Antibody mutations against ferrous iron transport protein A

The target, ferrous iron transport protein A from Gammaproteobacteria: MLTLWDAPKGASVTITGLKQGLHQLVLNRLSEMGLDQGQTVLCLRRSPFNGPVVVAIADCVYSLEQQIASHIFIQPLS

The starting antibody Fv, numbered sequentially along each chain (H: marks heavy-chain residues, L: light-chain residues, and target residues have no prefix): VH: EVQLQESGAELMKPGASVKISCKATGYDIRKGTMEWIKQRPGHSLEWIGEILPIINKGYYNEKVKGKVTFTADASSNTAYMQLSSLTSEDSAVYYCARLDAYYSYWGQGTTLTVSS VL: DIELTQSPATLSVTPGDSVSLSCRASQSIKDRLHWYQQKSHESPRLLIKYASTLASGIPSRFSGSGSGTDFTLSINSVETEDFGVYFCQQALISLLTFGGGTKLDIK

Predicted starting complex, target first:
């Protein structure tokens, strides 16, 4: 199952769900960022050395570390 | 049709600064990054870095630290690269490019010649 | 950094020959490798994306294979328009790197 950590640079993807294991505070943070099921996310860049993936949600830009991005399931935009 | 139009060739003296522009048409530069790539005659392509125009933030190859500054102007859909303290080692063709999962668009190249 | 090593540096062939060019990555890059052709005084042209996918408008005599660290660009029956320099590029991370190039010359 693909996660946001796996998204290639330039891809637009749709969030399909969250993997179990994230702390409630993190879940609240993700909801505030708009990282909810059905949301479209644009992968802008992938940092070197397993650094964060940089994404856009609407006009807002966020950096997501591997531990967080690997818990966000995605599918290609259809 | 996507096009990347770079500014014209530059002849500069050592120690000067130059600003190369890259105007995009056919897409919004805020929807991705713009790459900058150097090629000296007879050499391979060298990635200088990229700008993320949506937040006007540059990411640089460590080898060019302090030499290069990227900016972007979303209202004119244009990215810029400024090179400072020019030396003969900066003589090259400079490309802007959009390189991602779906696109490979290149500017026509800007030839920079630095001579005394 | 992910280093890409291309071989051979130069390959001299006659039109009609079939050739293979090698690109080796210093660490696994999965299928995230692209191939470009560059003719004299021109911008690079994308040939192959994601190791094996032919880019739009590229003749079918070009093909790519490989994954992980070892990649090959093949040209079946080289034509005169194919002479030039070929570069590989890793597309795994945003710190882009290019191979040193393989020059394809007429014999």
């Amino acid at each position: 199952m693909l996660t946001l950590w796996d998204a290639p640079k330039g891809a637009s993807v749709t969030i399909t769900g969250l993997k179990q294991g994230l702390h409630q505070l993190v879940l609240n943070r993700l909801s505030e960022m708009g990282l909810d099921q059905g949301q479209t996310v644009l992968c802008l860049r992938r940092s070197p050395f397993n650094g964060p993936v940089v994404v856009a949600i609407a006009d807002c830009v966020y950096s997501l570390e591997q531990q967080i991005a690997s818990h966000i399931f995605i599918q290609p935009l259809s | 049709e996507v096009q990347l139009q770079e500014s014209g060739a530059e002849l500069m003296k050592p120690g000067a600064s130059v600003k190369i522009s890259c105007k995009a048409t056919g897409y919004d530069i805020r929807k991705g990054t713009m790459e900058w790539i150097k090629q000296r005659p007879g050499h391979s392509l060298e990635w200088i870095g990229e700008i993320l125009p949506i937040i006007n933030k540059g990411y640089y190859n460590e080898k060019v630290k302090g030499k290069v500054t990227f900016t972007a102007d979303a209202s004119s859909n244009t990215a810029y690269m400024q090179l400072s303290s020019l030396t003969s080692e900066d003589s090259a063709v400079y490309y802007c490019a959009r390189l991602d999962a779906y696109y490979s668009y290149w500017g026509q190249g800007t030839t920079l010649t630095v001579s005394s | 950094d992910i280093e890409l090593t291309q071989s051979p540096a130069t390959l001299s062939v006659t039109p009609g020959d079939s050739v293979s060019l090698s690109c080796r990555a210093s660490q696994s890059i999965k299928d995230r490798l692209h191939w470009y052709q560059q003719k004299s005084h021109e911008s690079p042209r994308l040939l192959i994306k994601y190791a094996s996918t032919l880019a739009s408008g590229i003749p079918s005599r070009f093909s790519g294979s490989g994954s992980g660290t070892d990649f090959t660009l093949s040209i079946n029956s080289v034509e005169t328009e194919d002479f030039g320099v070929y570069f590989c590029q890793q597309a795994l991370i945003s710190l882009l790197t290019f191979g040193g190039g393989t020059k394809l010359d007429i014999k």

All structures and binding effects here are computational predictions, and none comes from an experiment.

1. H:G32, in CDR-H1, only grazes the target's L44. What happens when H:G32I puts a branched, hydrophobic side chain there? The mutation is predicted to weaken binding greatly, and the starting design remains the parent, the best design so far and the basis for the next step. The variant has no reliable modelled pose, so its contacts cannot be read. One possibility is that a side chain branching right beside the backbone is hard to fit where glycine sits.

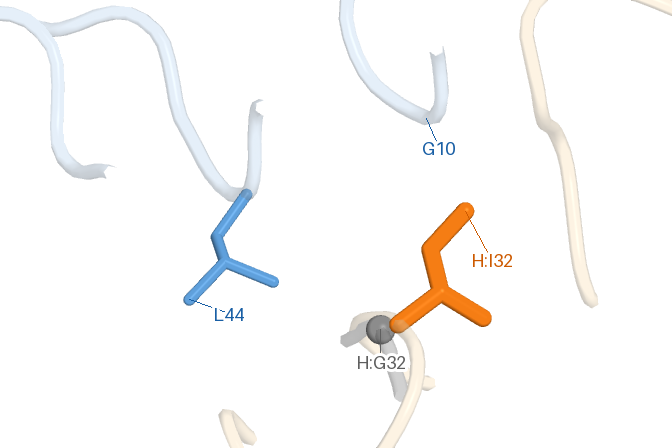
H:G32I near the target's G10 and L44, with the old side chain in gray, the new one in orange and target residues in blue. Each close-up shows one of several predicted models, with close polar atoms joined by dashes; a bond that most other predictions lack is treated as absent in the text.

2. H:A101, in CDR-H3, rests against P8 and forms a backbone-to-backbone hydrogen bond with K9. How does the larger, acidic residue of H:A101E fare? Predicted binding is about the same, and the parent keeps its alanine. Glutamate preserves the P8 contact and the hydrogen bond but forms no salt bridge with the lysine. A bond between backbones needs no particular side chain, which probably explains the tolerance.

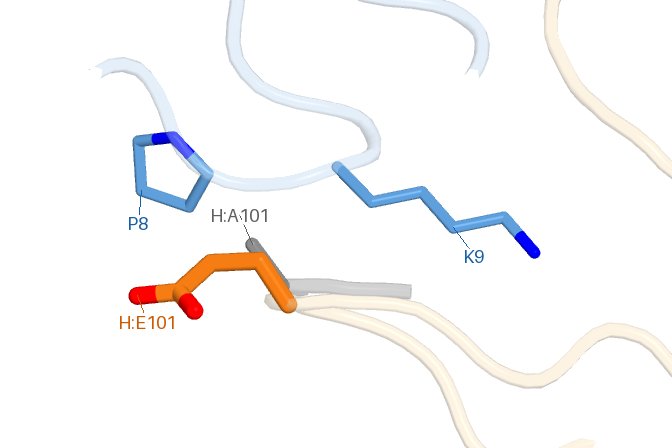
H:A101E with the target's P8 and K9.

3. L:R32, in CDR-L1, lies at the fringe of the interface, brushing D6 and P8. What does L:R32Y do by trading its positive charge for an aromatic ring? The modelled interaction is essentially unchanged, so the mutation is not kept. Tyrosine makes no lasting contact with the target. Arginine's faint contacts appear dispensable, even with an acidic residue nearby.

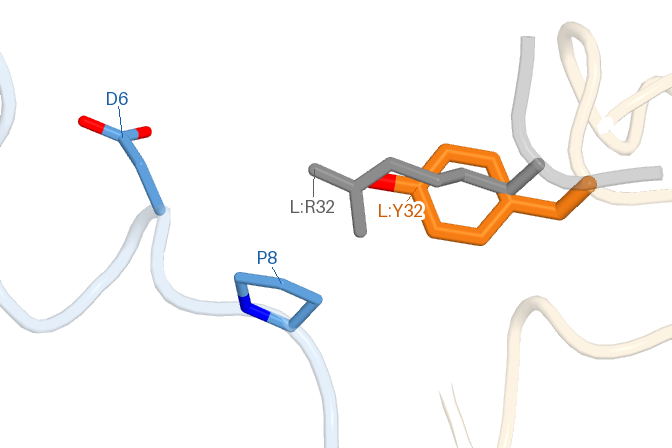
L:R32Y beside D6 and P8 of the target.

4. The ring of H:Y59, in CDR-H2, lies against R45 on one of the target's strands. How does the flexible methionine of H:Y59M compare? This change is expected to hurt binding, and tyrosine stays. Methionine still packs against R45, so the difference may lie in the quality of the contact. A flat aromatic ring can offer arginine stacking and cation–π attraction that methionine cannot.

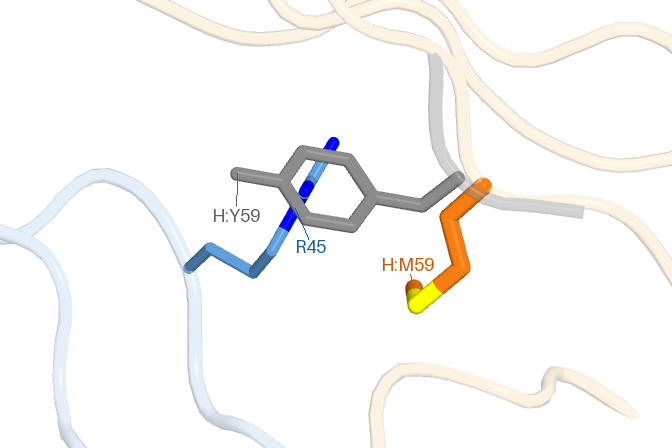
H:Y59M and the target's R45.

5. The parent still has L:R32, with its slight contact to D6 and P8. What follows from L:R32L, which introduces an aliphatic side chain? Leucine is predicted to improve binding, and this variant becomes the parent. It has no persistent contact with the target, so the contacts do not explain the gain. Removing the charge is not a sufficient explanation either, since tyrosine also removes it, to no predicted effect. Leucine may suit the antibody's own loop packing, but that is conjecture.

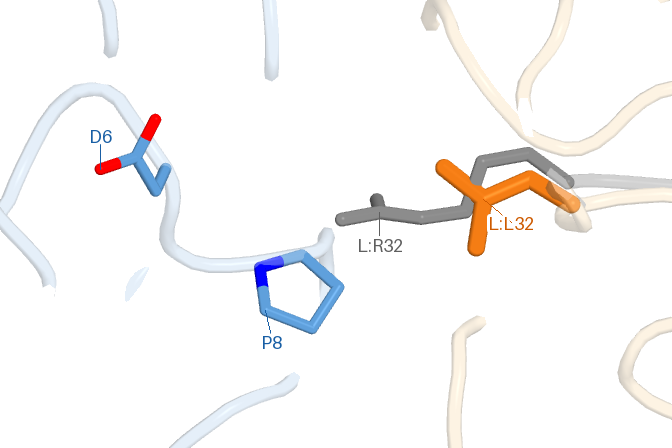
L:R32L with target residues D6 and P8.

6. L:L95, in CDR-L3, makes a nonpolar contact with P48 in a target loop. What is the effect of placing an acid here with L:L95E? The modelled interaction gets stronger, and the mutation is carried forward. Glutamate gives up P48 and forms a salt bridge with R45, which already pairs with H:E50. New packing appears as well, with H:T33 against L44 and both H:E50 and H:L52 against R45. Holding the arginine from both chains probably seats this strand more snugly, outweighing the lost proline contact.

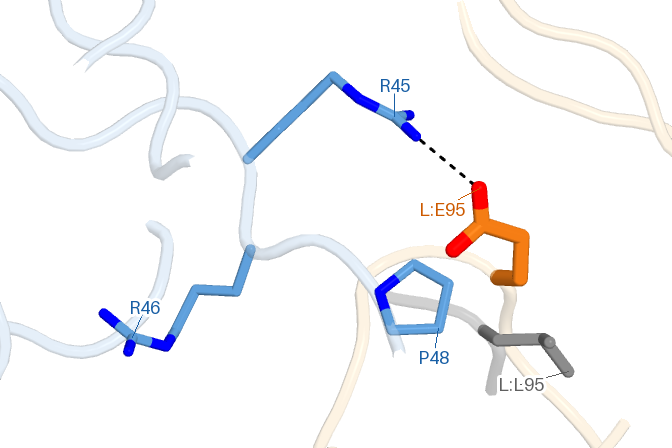
L:L95E among the target's R45, R46 and P48.

7. H:L99, in CDR-H3, has only a glancing contact with K9. Does moving its branch point with H:L99I matter? Predicted binding hardly moves, and the parent is retained. Isoleucine is just as marginal to K9, and although H:Y102 picks up a contact with P8, no clear benefit follows. The exact shape of this side chain seems to matter little to the target.

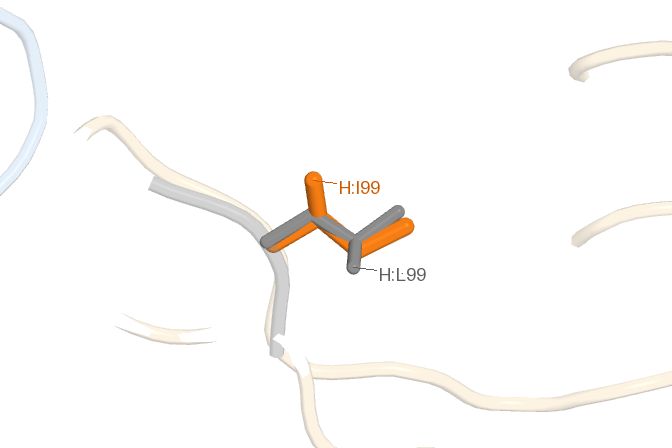
H:L99I, with no target residue close enough to be drawn.

8. H:D100, also in CDR-H3, packs against K9 and G10. What comes of replacing this small acid with an aromatic residue in H:D100Y? The mutation is predicted to impair binding severely and is discarded. Tyrosine touches G10 but no longer K9, and H:Y102 loses its own contact with G10. The ring may be too bulky for the close fit between these loops. Losing a negative charge near the lysine could also contribute, although the aspartate has no modelled salt bridge.

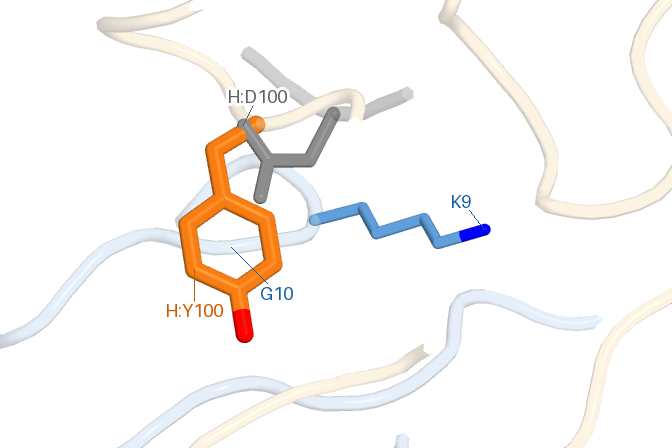
H:D100Y next to the target's K9 and G10.

9. H:L99 is still in place, at the very edge of contact with K9. What about a smaller, polar residue, as in H:L99T? The change is expected neither to help nor to hurt appreciably, so leucine remains. Threonine also only skims K9. Together with the isoleucine result, this suggests that the position tolerates modest changes in size and polarity.

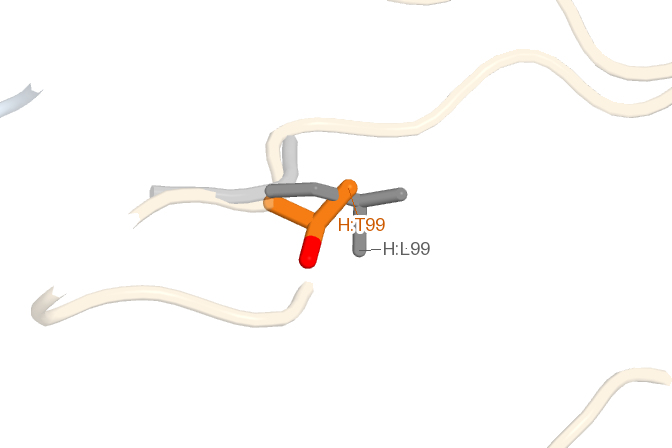
H:L99T, shown without target residues because none is near enough.

10. L:S94, in CDR-L3, packs against R45 and hydrogen-bonds to the backbone of R46 through both its own backbone and its hydroxyl. What happens with the longer polar side chain of L:S94Q? The modelled interaction gets much weaker, and serine is kept. Glutamine still touches R45, but the hydrogen bonds to R46 disappear. Packing is also lost between H:T33 and L44, H:L52 and R45, and L:I93 and S47, with only a new contact from H:K31 to L42 in return. The larger residue probably keeps the loop from lying close along the strand.

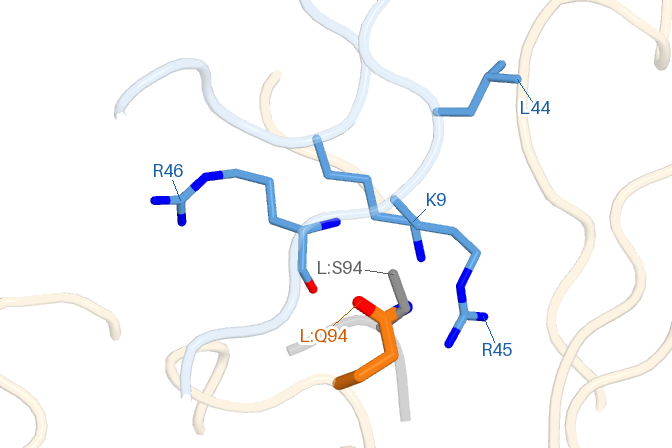
L:S94Q with K9, L44, R45 and R46 of the target.

11. In the current parent, H:G32 lightly touches L42 and L44. How does a long, neutral, polar side chain fare in H:G32Q? Binding is predicted to stay about level, and the parent does not change. Glutamine hydrogen-bonds to the backbone of G10, and the CDR-H3 contacts rearrange. H:A101 moves its packing from P8 to G10 and A11, H:Y102 leaves G10 and bonds to the backbone of S12, and H:D100 loses K9. Gains and losses seem to cancel. Evidently a side chain can fit here, so isoleucine's problem is unlikely to be size alone.

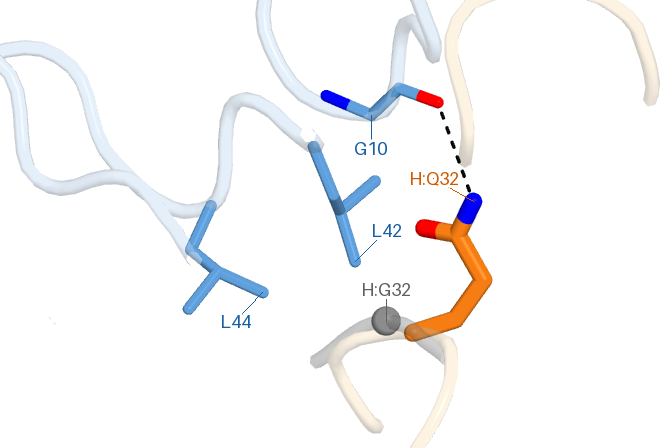
H:G32Q near the target's G10, L42 and L44.

12. L:S94T keeps the hydroxyl of the serine that lies against R45 and bonds to R46, adding just a methyl group. What effect does this have? It is predicted to weaken binding sharply, and it is not adopted. Threonine retains the R45 packing and the hydrogen bonds to R46, but its neighbors suffer: L:I93 loses S47, and L:E95 loses its salt bridge with R45. As with glutamine, the likely cause is extra bulk in a tight spot. A residue can keep all its own contacts and still disturb the loop around it.

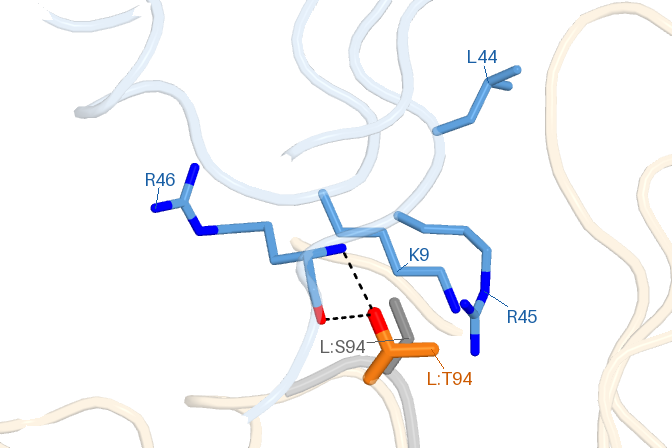
L:S94T alongside target residues K9, L44, R45 and R46.

13. H:I54, in CDR-H2, packs against D59 in a target loop. What happens when H:I54G removes the side chain? This is expected to hurt binding a great deal, and isoleucine stays. Glycine makes no consistent contact with the target, and H:E50 no longer packs against R45. The isoleucine probably supplies useful contact surface, while glycine may also leave CDR-H2 too flexible to hold its other residues in place.

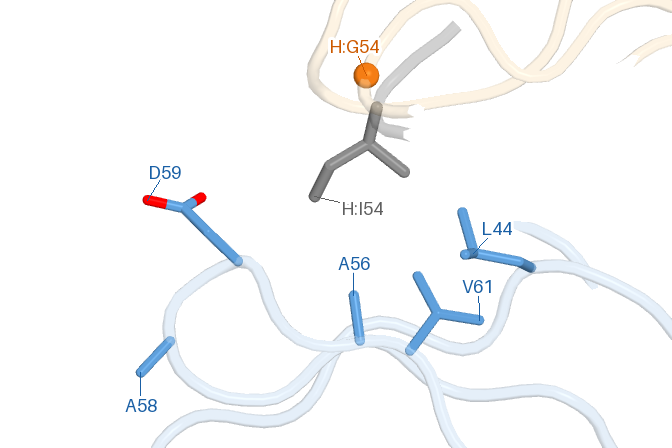
H:I54G with the target's L44, A56, A58, D59 and V61.

14. L:S94 still sits against R45, hydrogen-bonded to R46. What does a long, basic side chain do there in L:S94K? Predicted binding falls steeply, and the parent stands. No dependable pose emerges, so any explanation is tentative. Lysine would bring positive charge next to the target's arginines, but neutral glutamine and threonine fare badly too. What all three share is being larger than serine.

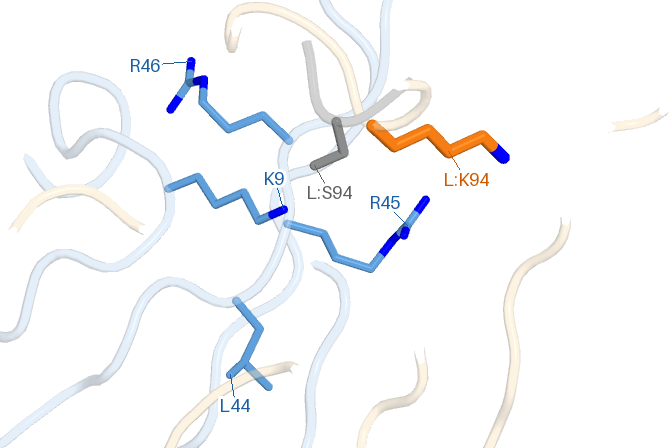
L:S94K and the target's K9, L44, R45 and R46.

15. H:Y103, in CDR-H3, has no stable contact with the target. Does H:Y103R make a difference? Arginine is predicted to strengthen binding, and the variant becomes the new parent. It hydrogen-bonds to the backbone of G10, and neighboring H:Y102 gains packing against P8. A long side chain tipped with hydrogen-bond donors is well suited to reaching an exposed backbone carbonyl, and this link may steady CDR-H3 on the target loop.

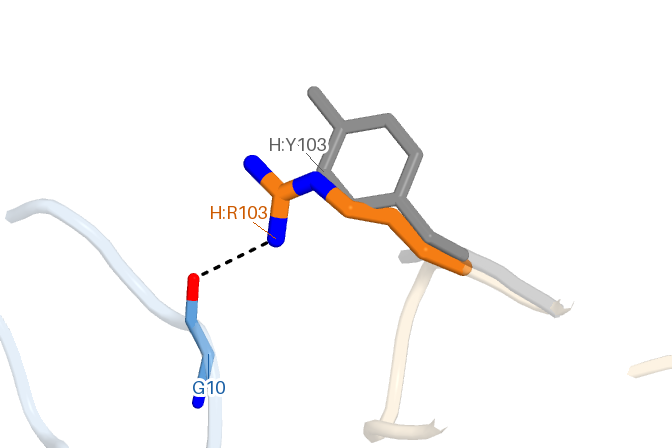
H:Y103R with G10 of the target.

16. H:R103 now reaches the backbone of G10. How does H:R103M, which offers a long but nonpolar side chain, compare? The modelled interaction gets weaker, so arginine is retained. Methionine holds no steady contact with the target, and H:Y102 loses P8 again. This supports the inference that arginine's polar, charged tip matters, and that length and flexibility are not enough.

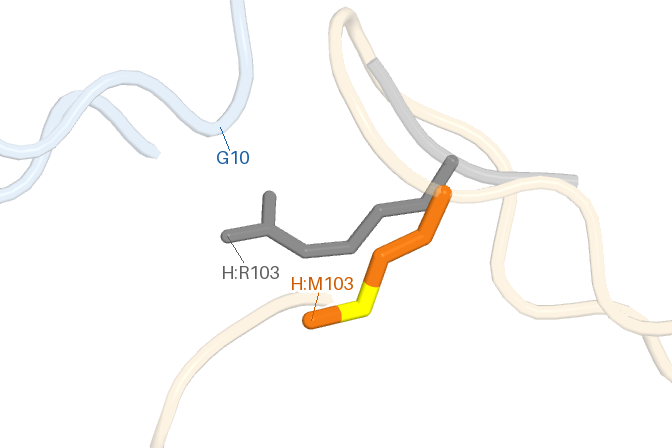
H:R103M near the target's G10.

17. H:E50, in CDR-H2, forms salt bridges with K9 and R45 and also packs against R45. What is the result of H:E50L, a hydrophobic replacement of similar size? It is predicted to impair binding drastically, and glutamate stays. The complex cannot be modelled with confidence. Leucine cannot form salt bridges, so it presumably removes a central link to both basic residues and leaves their charges less well compensated.

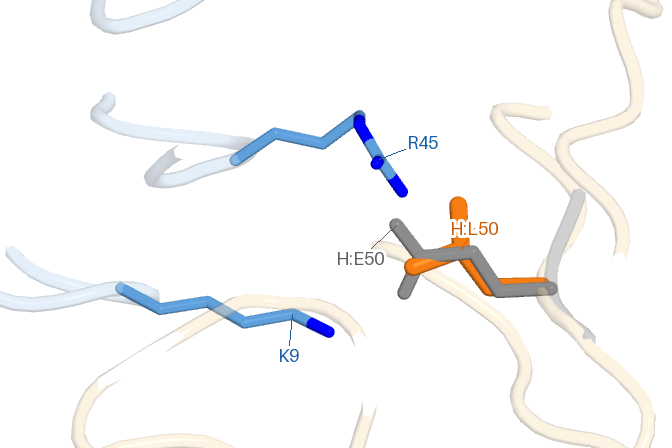
H:E50L laid onto the parent's pose, with the target's K9 and R45.

18. H:G32 continues to make only light contact with L42 and L44. What does the short, acidic side chain of H:G32D bring? It is expected to hurt binding, and glycine is kept. Aspartate merely brushes K9, G10, L42 and L44, forming no salt bridge. H:T33 trades its packing on K9 for a hydrogen bond, and the backbone of H:L99 also bonds to K9, yet these additions do not compensate. Aspartate and isoleucine both carry their bulk near the backbone, whereas glutamine extends to a partner, which may explain why only glutamine is tolerated.

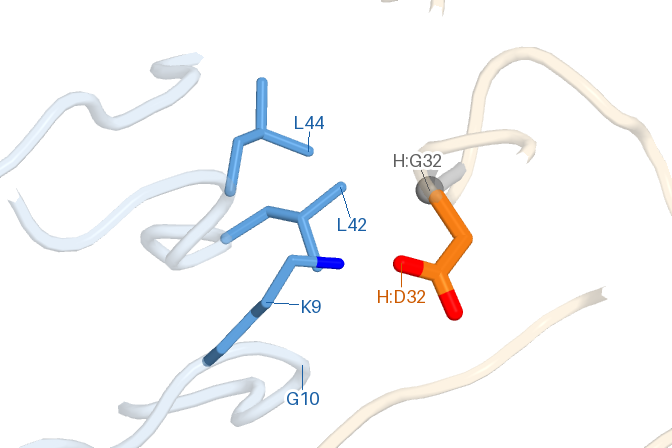
H:G32D among the target's K9, G10, L42 and L44.

The best design overall is the parent from step 15, which carries L:R32L/L:L95E/H:Y103R. It is predicted to bind far more strongly than the starting design, and its interface is modelled with confidence.

Its sequence: VH: EVQLQESGAELMKPGASVKISCKATGYDIRKGTMEWIKQRPGHSLEWIGEILPIINKGYYNEKVKGKVTFTADASSNTAYMQLSSLTSEDSAVYYCARLDAYRSYWGQGTTLTVSS VL: DIELTQSPATLSVTPGDSVSLSCRASQSIKDLLHWYQQKSHESPRLLIKYASTLASGIPSRFSGSGSGTDFTLSINSVETEDFGVYFCQQALISELTFGGGTKLDIK

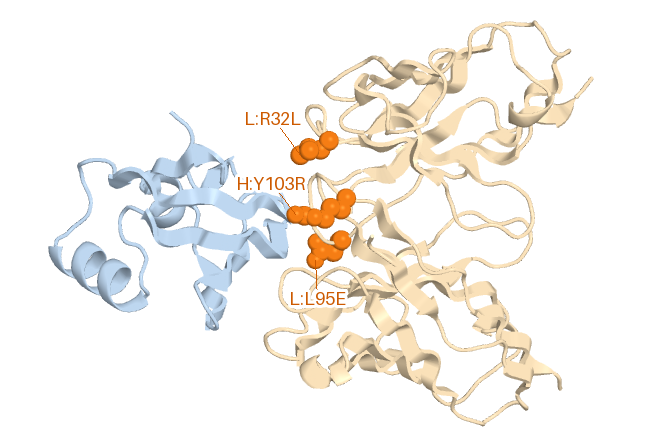
The whole final complex, with the target in pale blue, the antibody in pale orange and the side chains that differ from the start as orange spheres.

For this target, the predictions favor a binder that meets K9 and R45 with acidic side chains. H:E35 pairs with K9, L:E95 with R45, and H:E50 with both. Around these charges they favor close packing: an aromatic ring at H:59 against R45, H:T33 and H:L52 against L44, and hydrophobic bulk at H:54 and H:55 against the D59 and V61 patch. Of these packing positions, only H:54 and H:59 are tested directly.

The predictions also favor hydrogen bonds to the target's backbone. Serine at L:94 fits against R46, with L:I93 beside it on S47 and P48. In CDR-H3, the small acid H:D100, the backbone of H:A101 and the ring of H:Y102 cover the stretch from P8 to A11, while arginine at H:103 reaches G10. Leucine is preferred at L:32, for reasons the contacts do not reveal, and H:99 and H:101 accept the substitutions tried without benefit.

The changes the predictions disfavor are enlarging L:S94 by even a methyl group, putting a bulky ring at H:100, making H:50 or H:103 nonpolar, removing the side chain at H:54 or the ring at H:59, and replacing H:G32 with isoleucine or aspartate.